User: The target is an (S)-ureidoglycine aminohydrolase cupin domain-containing protein from Actinomycetes, and the binder is a 76-residue minibinder. Here are the two sequences.

Target: MTELLPNSVVHATSLDLTPERVPAGQSVQGEPRTGSTTLTDFHGVEVGVWEMTPGVATDVEVDEVFIVLAGVATIEFADDTPVLQVGPGDVVRLAAGAETVWTVTETVRKVYLTS

Starting binder: DSDEEEEEEFKAELAALLEEYLALREEVRATGGDDPELEEKLAEARKKLREALRKYFKFNYGKEGLKRSRRSQFSR

Predicted starting complex, target first:
């Protein structure tokens, strides 16, 4: 288990996350896989790394902020929220309860912060 | 079993609508947004996709009804 210790660095772009298939009920197209690991709890905020391989999957989101390290994804919402097109360097906020479909064309990897 | 068949039907509809929507988005991008008929088709495709997403989520994550999957690899 990789941990972000005080006065240390984790090279998030190269972590091995060992992704597993998205559950069938959430997998819309392709065979996308996701993997994640928690790096630390910082003042009640979980900081971790997550990735999803190409494919299409639905989810109900948790309240989070994330920073995209690599890859390309489109996030469509079931409500009237405009589509999000995300790639490396983007900072994204998702509200708890948001109903989404992710279309990933290049494996997307993100650092996320959630509580 | 009929729930699994219904779920597969919702997913198949989502995949088809998403494919159409994404293709139209690319077509609009490639034309620089200068074709009003194409933009209208894109808007209609997005509306259909959102309606299908709402149905999918109501089926799979109904308010206090059956919940097919409580845990997602996106949810931490």

Reply: Nothing here was measured: the structures and the effects on binding are all computed predictions.

User: Trial 1 makes the edit R25A, cutting a long, positively charged side chain on the binder's helix 1 down to a methyl group. What happens?

Reply: The edit is predicted to impair binding, so the starting design remains the running best. Arg25 lies against the target's Val83 and hydrogen-bonds to Gln85; Ala25 has no steady contact with the target. Two hydrogen bonds elsewhere also go, from the binder's Tyr56 to Thr58 and from the backbone of its Gln73 to Trp50. The likely reason is that alanine is too short and too nonpolar to replace what arginine does here.

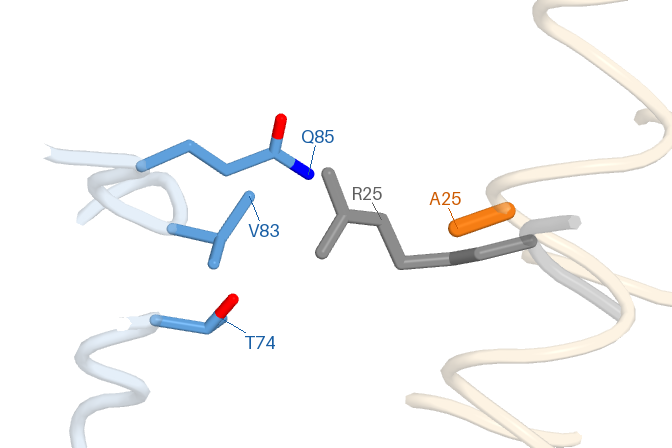
R25A in close-up, with the old side chain in gray, the new one in orange and the target's Thr74, Val83 and Gln85 in blue. In every panel, a dashed line is a polar contact in that particular model; a bond that most other predictions lack is treated as absent in the text.

User: Trial 2 turns to helix 2 with F57T, a large aromatic ring exchanged for a small, partly polar side chain. How does it fare?

Reply: Predicted binding is far weaker, and the edit is dropped. Phe57 touches a broad patch of the target: Thr58, Asp59, Val60, Ala78, Glu99 and Thr100. Thr57 keeps only Glu99. The binder's Leu53 picks up Thr58 and Thr100, and its Arg46 gains a hydrogen bond to the backbone of Thr81, but this doesn't rescue the design. Presumably threonine offers too little nonpolar surface for this patch.

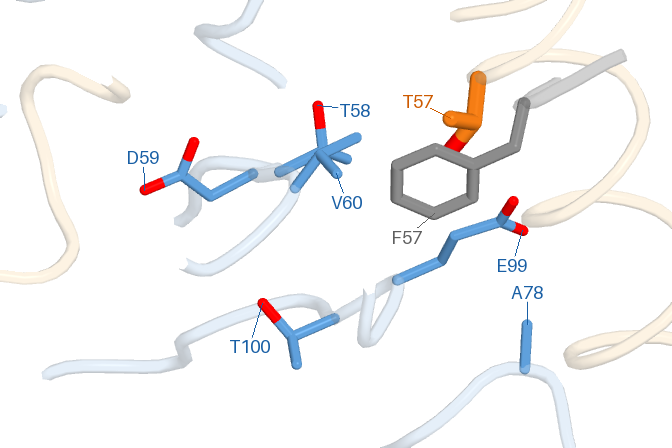
F57T in close-up, with the target's Thr58, Asp59, Val60, Ala78, Glu99 and Thr100.

User: Trial 3 is L14K, which puts a positive charge on helix 1 in place of a greasy side chain. Does the target accept it?

Reply: No, the edit is predicted to be very harmful, and the running best is unchanged. Leu14 rests on the target's Val28, one nonpolar side chain against another. With Lys14, the prediction no longer settles on a trustworthy bound arrangement, so there are no new contacts to read. A charged group facing valine is a plausible cause.

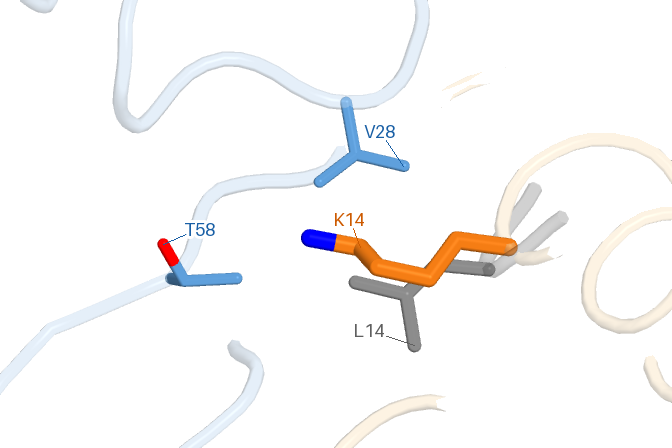
L14K in close-up, with the target's Val28 and Thr58.

User: In trial 4 the edit is R54Y on helix 2, trading a flexible charged side chain for an aromatic one. Better or worse?

Reply: Worse, by prediction, so Arg54 stays. It lies against the target's Ala78, whereas Tyr54 makes only marginal contact there. The backbone hydrogen bond from the binder's Gln73 to Trp50 is lost too, as is the contact between its Arg76 and Tyr112. It seems that a ring doesn't make up for the arginine at this spot.

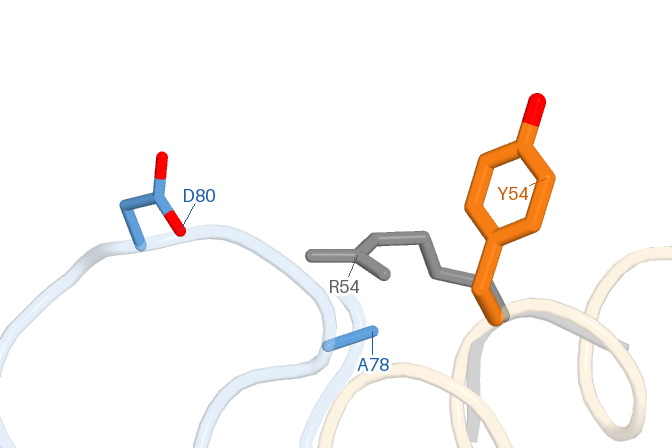
R54Y in close-up, with the target's Ala78 and Asp80.

User: Trial 5 is a subtle one: Y56F, which removes only a hydroxyl group from helix 2. Does that matter?

Reply: Hardly at all; binding is predicted to be about the same, and without a gain the edit isn't carried forward. Tyr56 hydrogen-bonds to the backbone of Gly25 and to Thr58, and also lies against Thr58. Phe56 loses both hydrogen bonds but keeps the Thr58 contact. Elsewhere, the binder's Arg46 gains a hydrogen bond to the backbone of Thr81, while Phe57 lets go of Ala78. The retained aromatic ring may supply most of what this position needs.

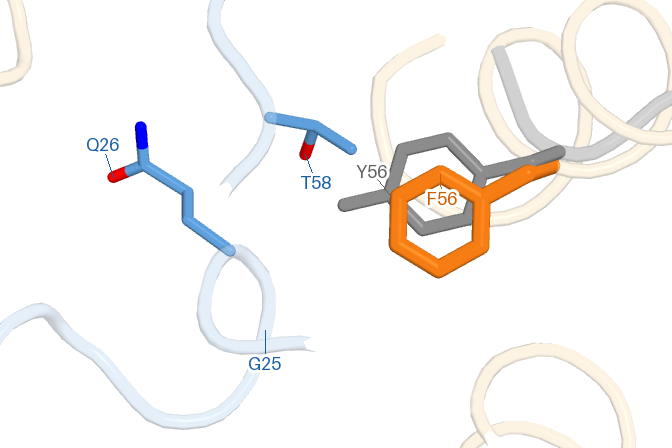
Y56F in close-up, with the target's Gly25, Gln26 and Thr58.

User: Trial 6 goes back to helix 1 with L18Q, a polar side chain of similar length in place of leucine. What is the effect?

Reply: The edit is predicted to weaken binding greatly, and the running best keeps Leu18. That leucine sits against the target's Val56. With Gln18 the model finds no bound arrangement it can trust. Glutamine's polar end probably suits a nonpolar neighbor such as valine poorly.

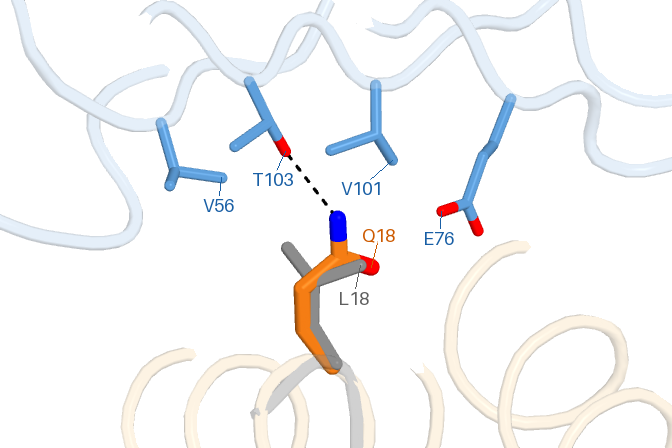
L18Q in close-up, with the target's Val56, Glu76, Val101 and Thr103.

User: Trial 7 makes three edits at once, Y21F/L53R/Y56L. One removes a hydroxyl, one brings in a charge and one replaces a ring with leucine. How does the set do?

Reply: Together they are predicted to be severely harmful, and none is kept. Before the edits, Tyr21 hydrogen-bonds to the target's Glu76 and lies against it, Leu53 covers Ala78 and Val101, and Tyr56 works at Gly25 and Thr58. Afterwards none of the three has a dependable position. Placing a charge at 53, against nonpolar neighbors, is a reasonable suspect, but the trial can't divide the blame.

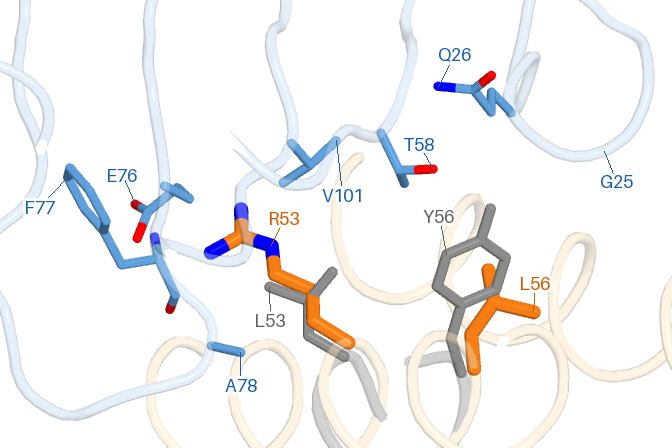
L53R and Y56L from the triple edit, laid onto the earlier design's pose, with the target's Gly25, Gln26, Thr58, Glu76, Phe77, Ala78 and Val101.

User: Trial 8 revisits position 57 with F57I, a branched, fully nonpolar side chain. Does it go the way of threonine?

Reply: No, predicted binding is about the same as for the running best, which keeps Phe57. Yet Ile57, like Thr57, touches only Glu99. The binder shifts on the target, and again Leu53 reaches Thr58 and Thr100 while Arg46 hydrogen-bonds to the backbone of Thr81. The listed contacts therefore don't separate isoleucine from threonine. Isoleucine's larger, wholly nonpolar side chain may be the difference.

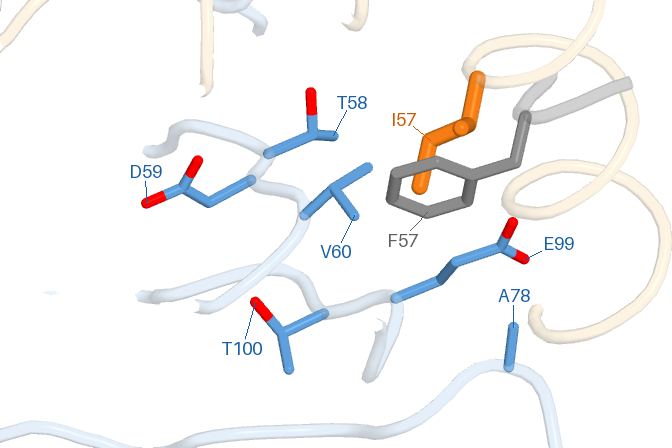
F57I in close-up, with the target's Thr58, Asp59, Val60, Ala78, Glu99 and Thr100.

User: Trial 9 tests L18F, which keeps position 18 nonpolar but makes it bigger. Does the extra size pay?

Reply: It doesn't; the edit is predicted to be harmful, though less so than L18Q, and Leu18 remains. On paper the contacts improve: Phe18 touches Val28, Val56 and Val101 where Leu18 has only Val56, and the binder's Arg25 gains a hydrogen bond to Thr74. These contacts don't explain the loss. Poor accommodation of the bulkier ring is possible, but not shown.

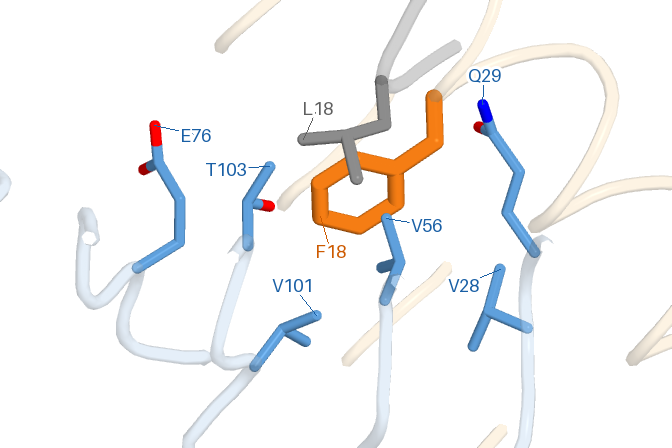
L18F in close-up, with the target's Val28, Gln29, Val56, Glu76, Val101 and Thr103.

User: Trial 10 combines K11Q/L18Q/L53M: glutamine twice on helix 1, and methionine for leucine on helix 2. What is the net result?

Reply: There is no clear change in predicted binding, so the running best stands. Gln11 keeps Lys11's hydrogen bonds to the backbone of Ala24 and Ser27 and adds contact with Gly25. Gln18 now has a settled place, touching Val56 and hydrogen-bonding to Thr103. Met53 spreads over Glu76, Phe77, Ala78, Thr100 and Val101, where Leu53 reaches only Ala78 and Val101. Since L18Q alone is so damaging, something in this set may offset it, but the trial doesn't show what.

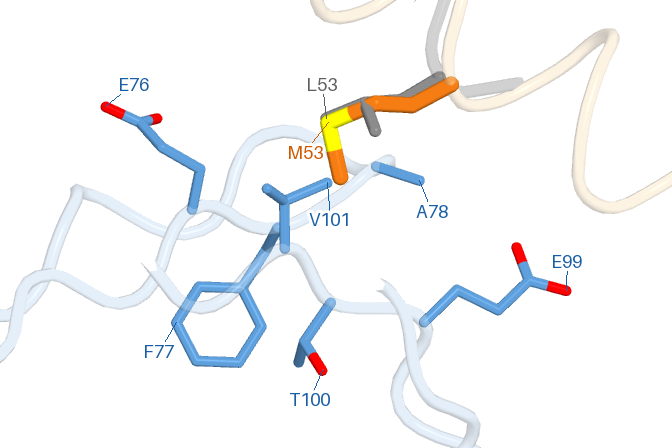
L53M from the triple edit, with the target's Glu76, Phe77, Ala78, Glu99, Thr100 and Val101.

User: Trial 11 makes L53M on its own. What does methionine do without the other two edits?

Reply: It is predicted to improve binding, and the design with Met53 becomes the new running best. Met53 makes the same wide set of contacts as in trial 10, and Arg46 gains its hydrogen bond to the backbone of Thr81. In exchange, Phe57 loses Ala78 and Arg76 loses Tyr112. Methionine's long, flexible, nonpolar side chain likely covers this patch more fully than leucine.

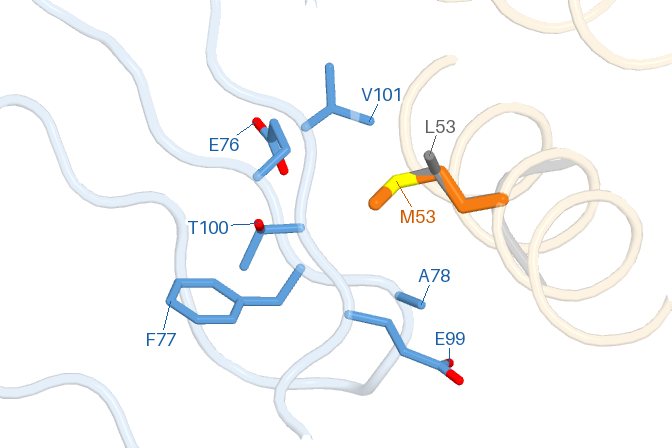
L53M as a single edit, with the target's Glu76, Phe77, Ala78, Glu99, Thr100 and Val101.

User: Trial 12 is R46K on helix 2, one positive charge for another. Is arginine special there?

Reply: Apparently not: the edit is predicted to be harmless, but it brings no gain and is left out. Arg46 forms a salt bridge with the target's Glu76, hydrogen-bonds to the backbone of Thr81 and touches Pro82. Lys46 keeps only the salt bridge, while Arg76 regains Tyr112. Preserving the positive charge near Glu76 may be what matters most.

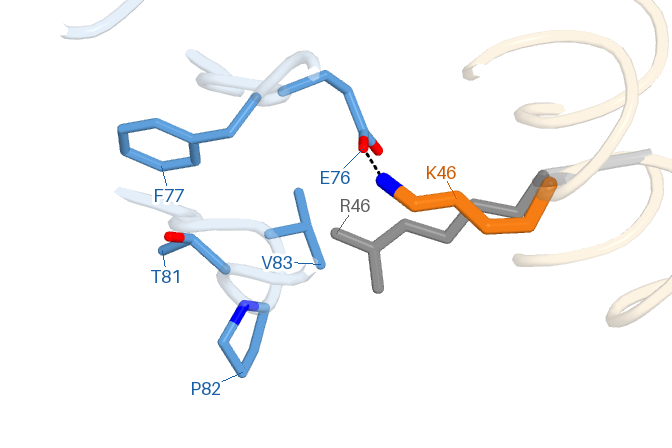
R46K in close-up, with the target's Glu76, Phe77, Thr81, Pro82 and Val83.

User: Trial 13 removes three arginines with R50E/R54S/R71N, two on helix 2 and one in the C-terminal loop. What follows?

Reply: Predicted binding is weaker, and all three arginines stay. Arg50 forms a salt bridge with Asp80 and hydrogen-bonds to the backbone of Asp79 and Asp80; Glu50 merely touches Asp79. Arg54's hydrogen bond to the backbone of Ala78 vanishes, as Ser54 has no steady contact. Position 71 is marginal before and after. Negative Glu50 beside two aspartates should be unfavorable, though the three effects can't be separated.

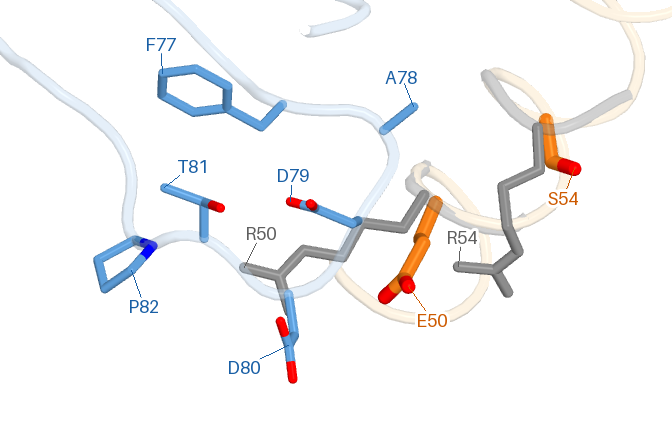
R50E and R54S from the triple edit, with the target's Phe77, Ala78, Asp79, Asp80, Thr81 and Pro82.

User: Trial 14 brings in R29E/N60M/F74N: a charge reversal on helix 1, a nonpolar side chain on helix 2 and a polar one in the C-terminal loop. Where does that lead?

Reply: The set is predicted to strengthen binding, and all three edits join the running best. Glu29 only grazes Gln85. Met60 touches Gly25, which Asn60 doesn't. Asn74 hydrogen-bonds to Glu61, replacing Phe74's contacts with Val22, Gln26 and Asp59. Elsewhere, the binder's Glu7 hydrogen-bonds to the backbone of Gly25, and Arg25 forms a salt bridge with Glu76. Which edit earns the gain is unknown.

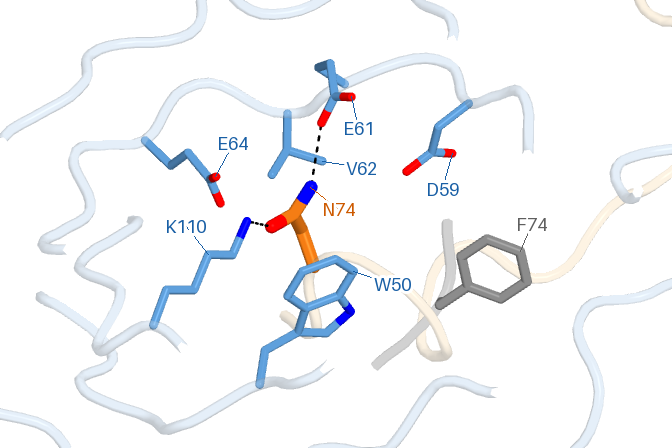
F74N from the triple edit, with the old binder laid onto the new pose and the target's Trp50, Asp59, Glu61, Val62, Glu64 and Lys110.

User: Trial 15 is R50K, which keeps the positive charge near those aspartates. Is lysine as good?

Reply: About as good, by prediction, so Arg50 is retained. Lys50 gives up the salt bridge with Asp80 for one with Glu76, and hydrogen-bonds to the backbone of Phe77 and Asp79. Arg25 loses its own salt bridge with Glu76. This part of the target is rich in acidic groups, which may be why either positive side chain serves.

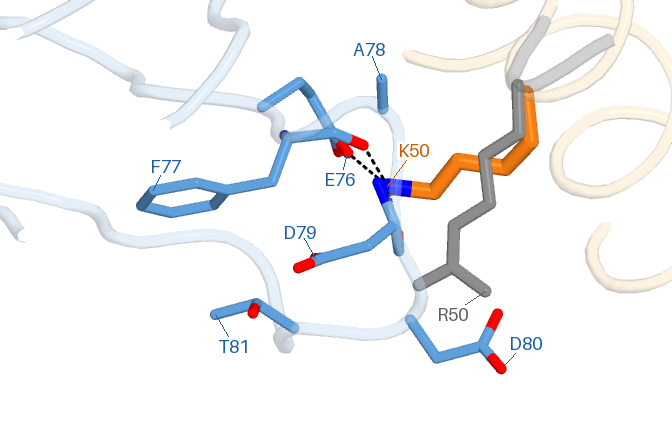
R50K in close-up, with the target's Glu76, Phe77, Ala78, Asp79, Asp80 and Thr81.

User: Trial 16 joins E7W/R25N/F57V: a large ring near the start of helix 1, a shorter polar side chain further along it, and a smaller nonpolar one on helix 2. What is the outcome?

Reply: The combination is predicted to bind far worse, and it is discarded. It puts at risk Glu7's contacts at Gly25, Arg25's with Glu76, Val83 and Gln85, and Phe57's broad patch. None of the replacements has a reliable position in the model. Lost charge at 25 and lost size at 57 could both contribute, but the trial can't apportion the damage.

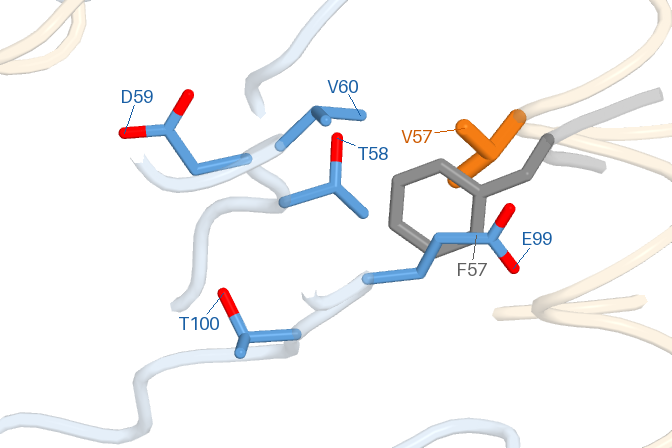
F57V from the triple edit, with the target's Thr58, Asp59, Val60, Glu99 and Thr100.

User: Trial 17 is R71A, trimming the loop arginine to a methyl group. Does anything depend on it?

Reply: Very little, it seems: predicted binding is about the same, and Arg71 stays in the running best. Arg71 has no steady contact with the target, while Ala71 rests on Pro23. Met53 gains Glu76 and Arg25 loses its salt bridge there. A side chain that does little at the interface is easily spared.

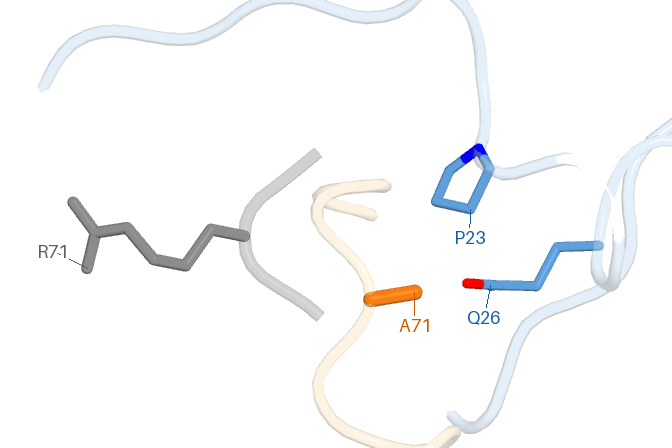
R71A in close-up, with the old binder laid onto the new pose and the target's Pro23 and Gln26.

User: Which design is the overall best, and how does it compare with the start?

Reply: It is the design from trial 14, carrying L53M and R29E/N60M/F74N. It is predicted to bind far better than the starting design.

Best binder: DSDEEEEEEFKAELAALLEEYLALREEVEATGGDDPELEEKLAEARKKLREAMRKYFKFMYGKEGLKRSRRSQNSR

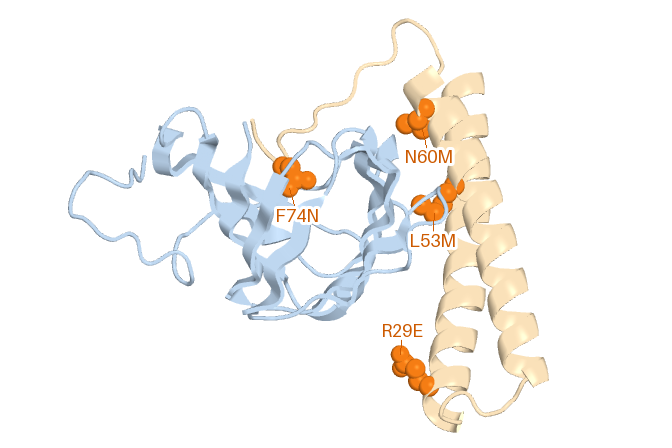
The whole final complex, with the target in pale blue, the binder in pale orange and the side chains that differ from the start as orange spheres.

User: What, then, does this target want from a binder?

Reply: The predictions favor nonpolar side chains at the center. Position 14 suits leucine against Val28, and lysine fails there. Position 18 favors leucine over phenylalanine; glutamine is very harmful alone, though tolerated in one combination. Position 53 favors methionine, which spans Phe77, Ala78, Thr100 and Val101. Position 57 wants a sizeable nonpolar side chain: phenylalanine or isoleucine, not threonine. At 56 an aromatic ring serves, with or without its hydroxyl.

Around that center, positive charge suits the acidic stretch near Glu76, Asp79 and Asp80. Arginine or lysine works at 46 and 50, and arginine is the better choice at 25 than alanine. At 54, arginine is favored over tyrosine. Position 71 is tolerant of alanine.

What to avoid is charge or polarity against the target's valines, and probably negative charge at 50, though that edit was tested only in company. The benefit of Glu29, Met60 and Asn74 likewise belongs to the three together until each is tested alone.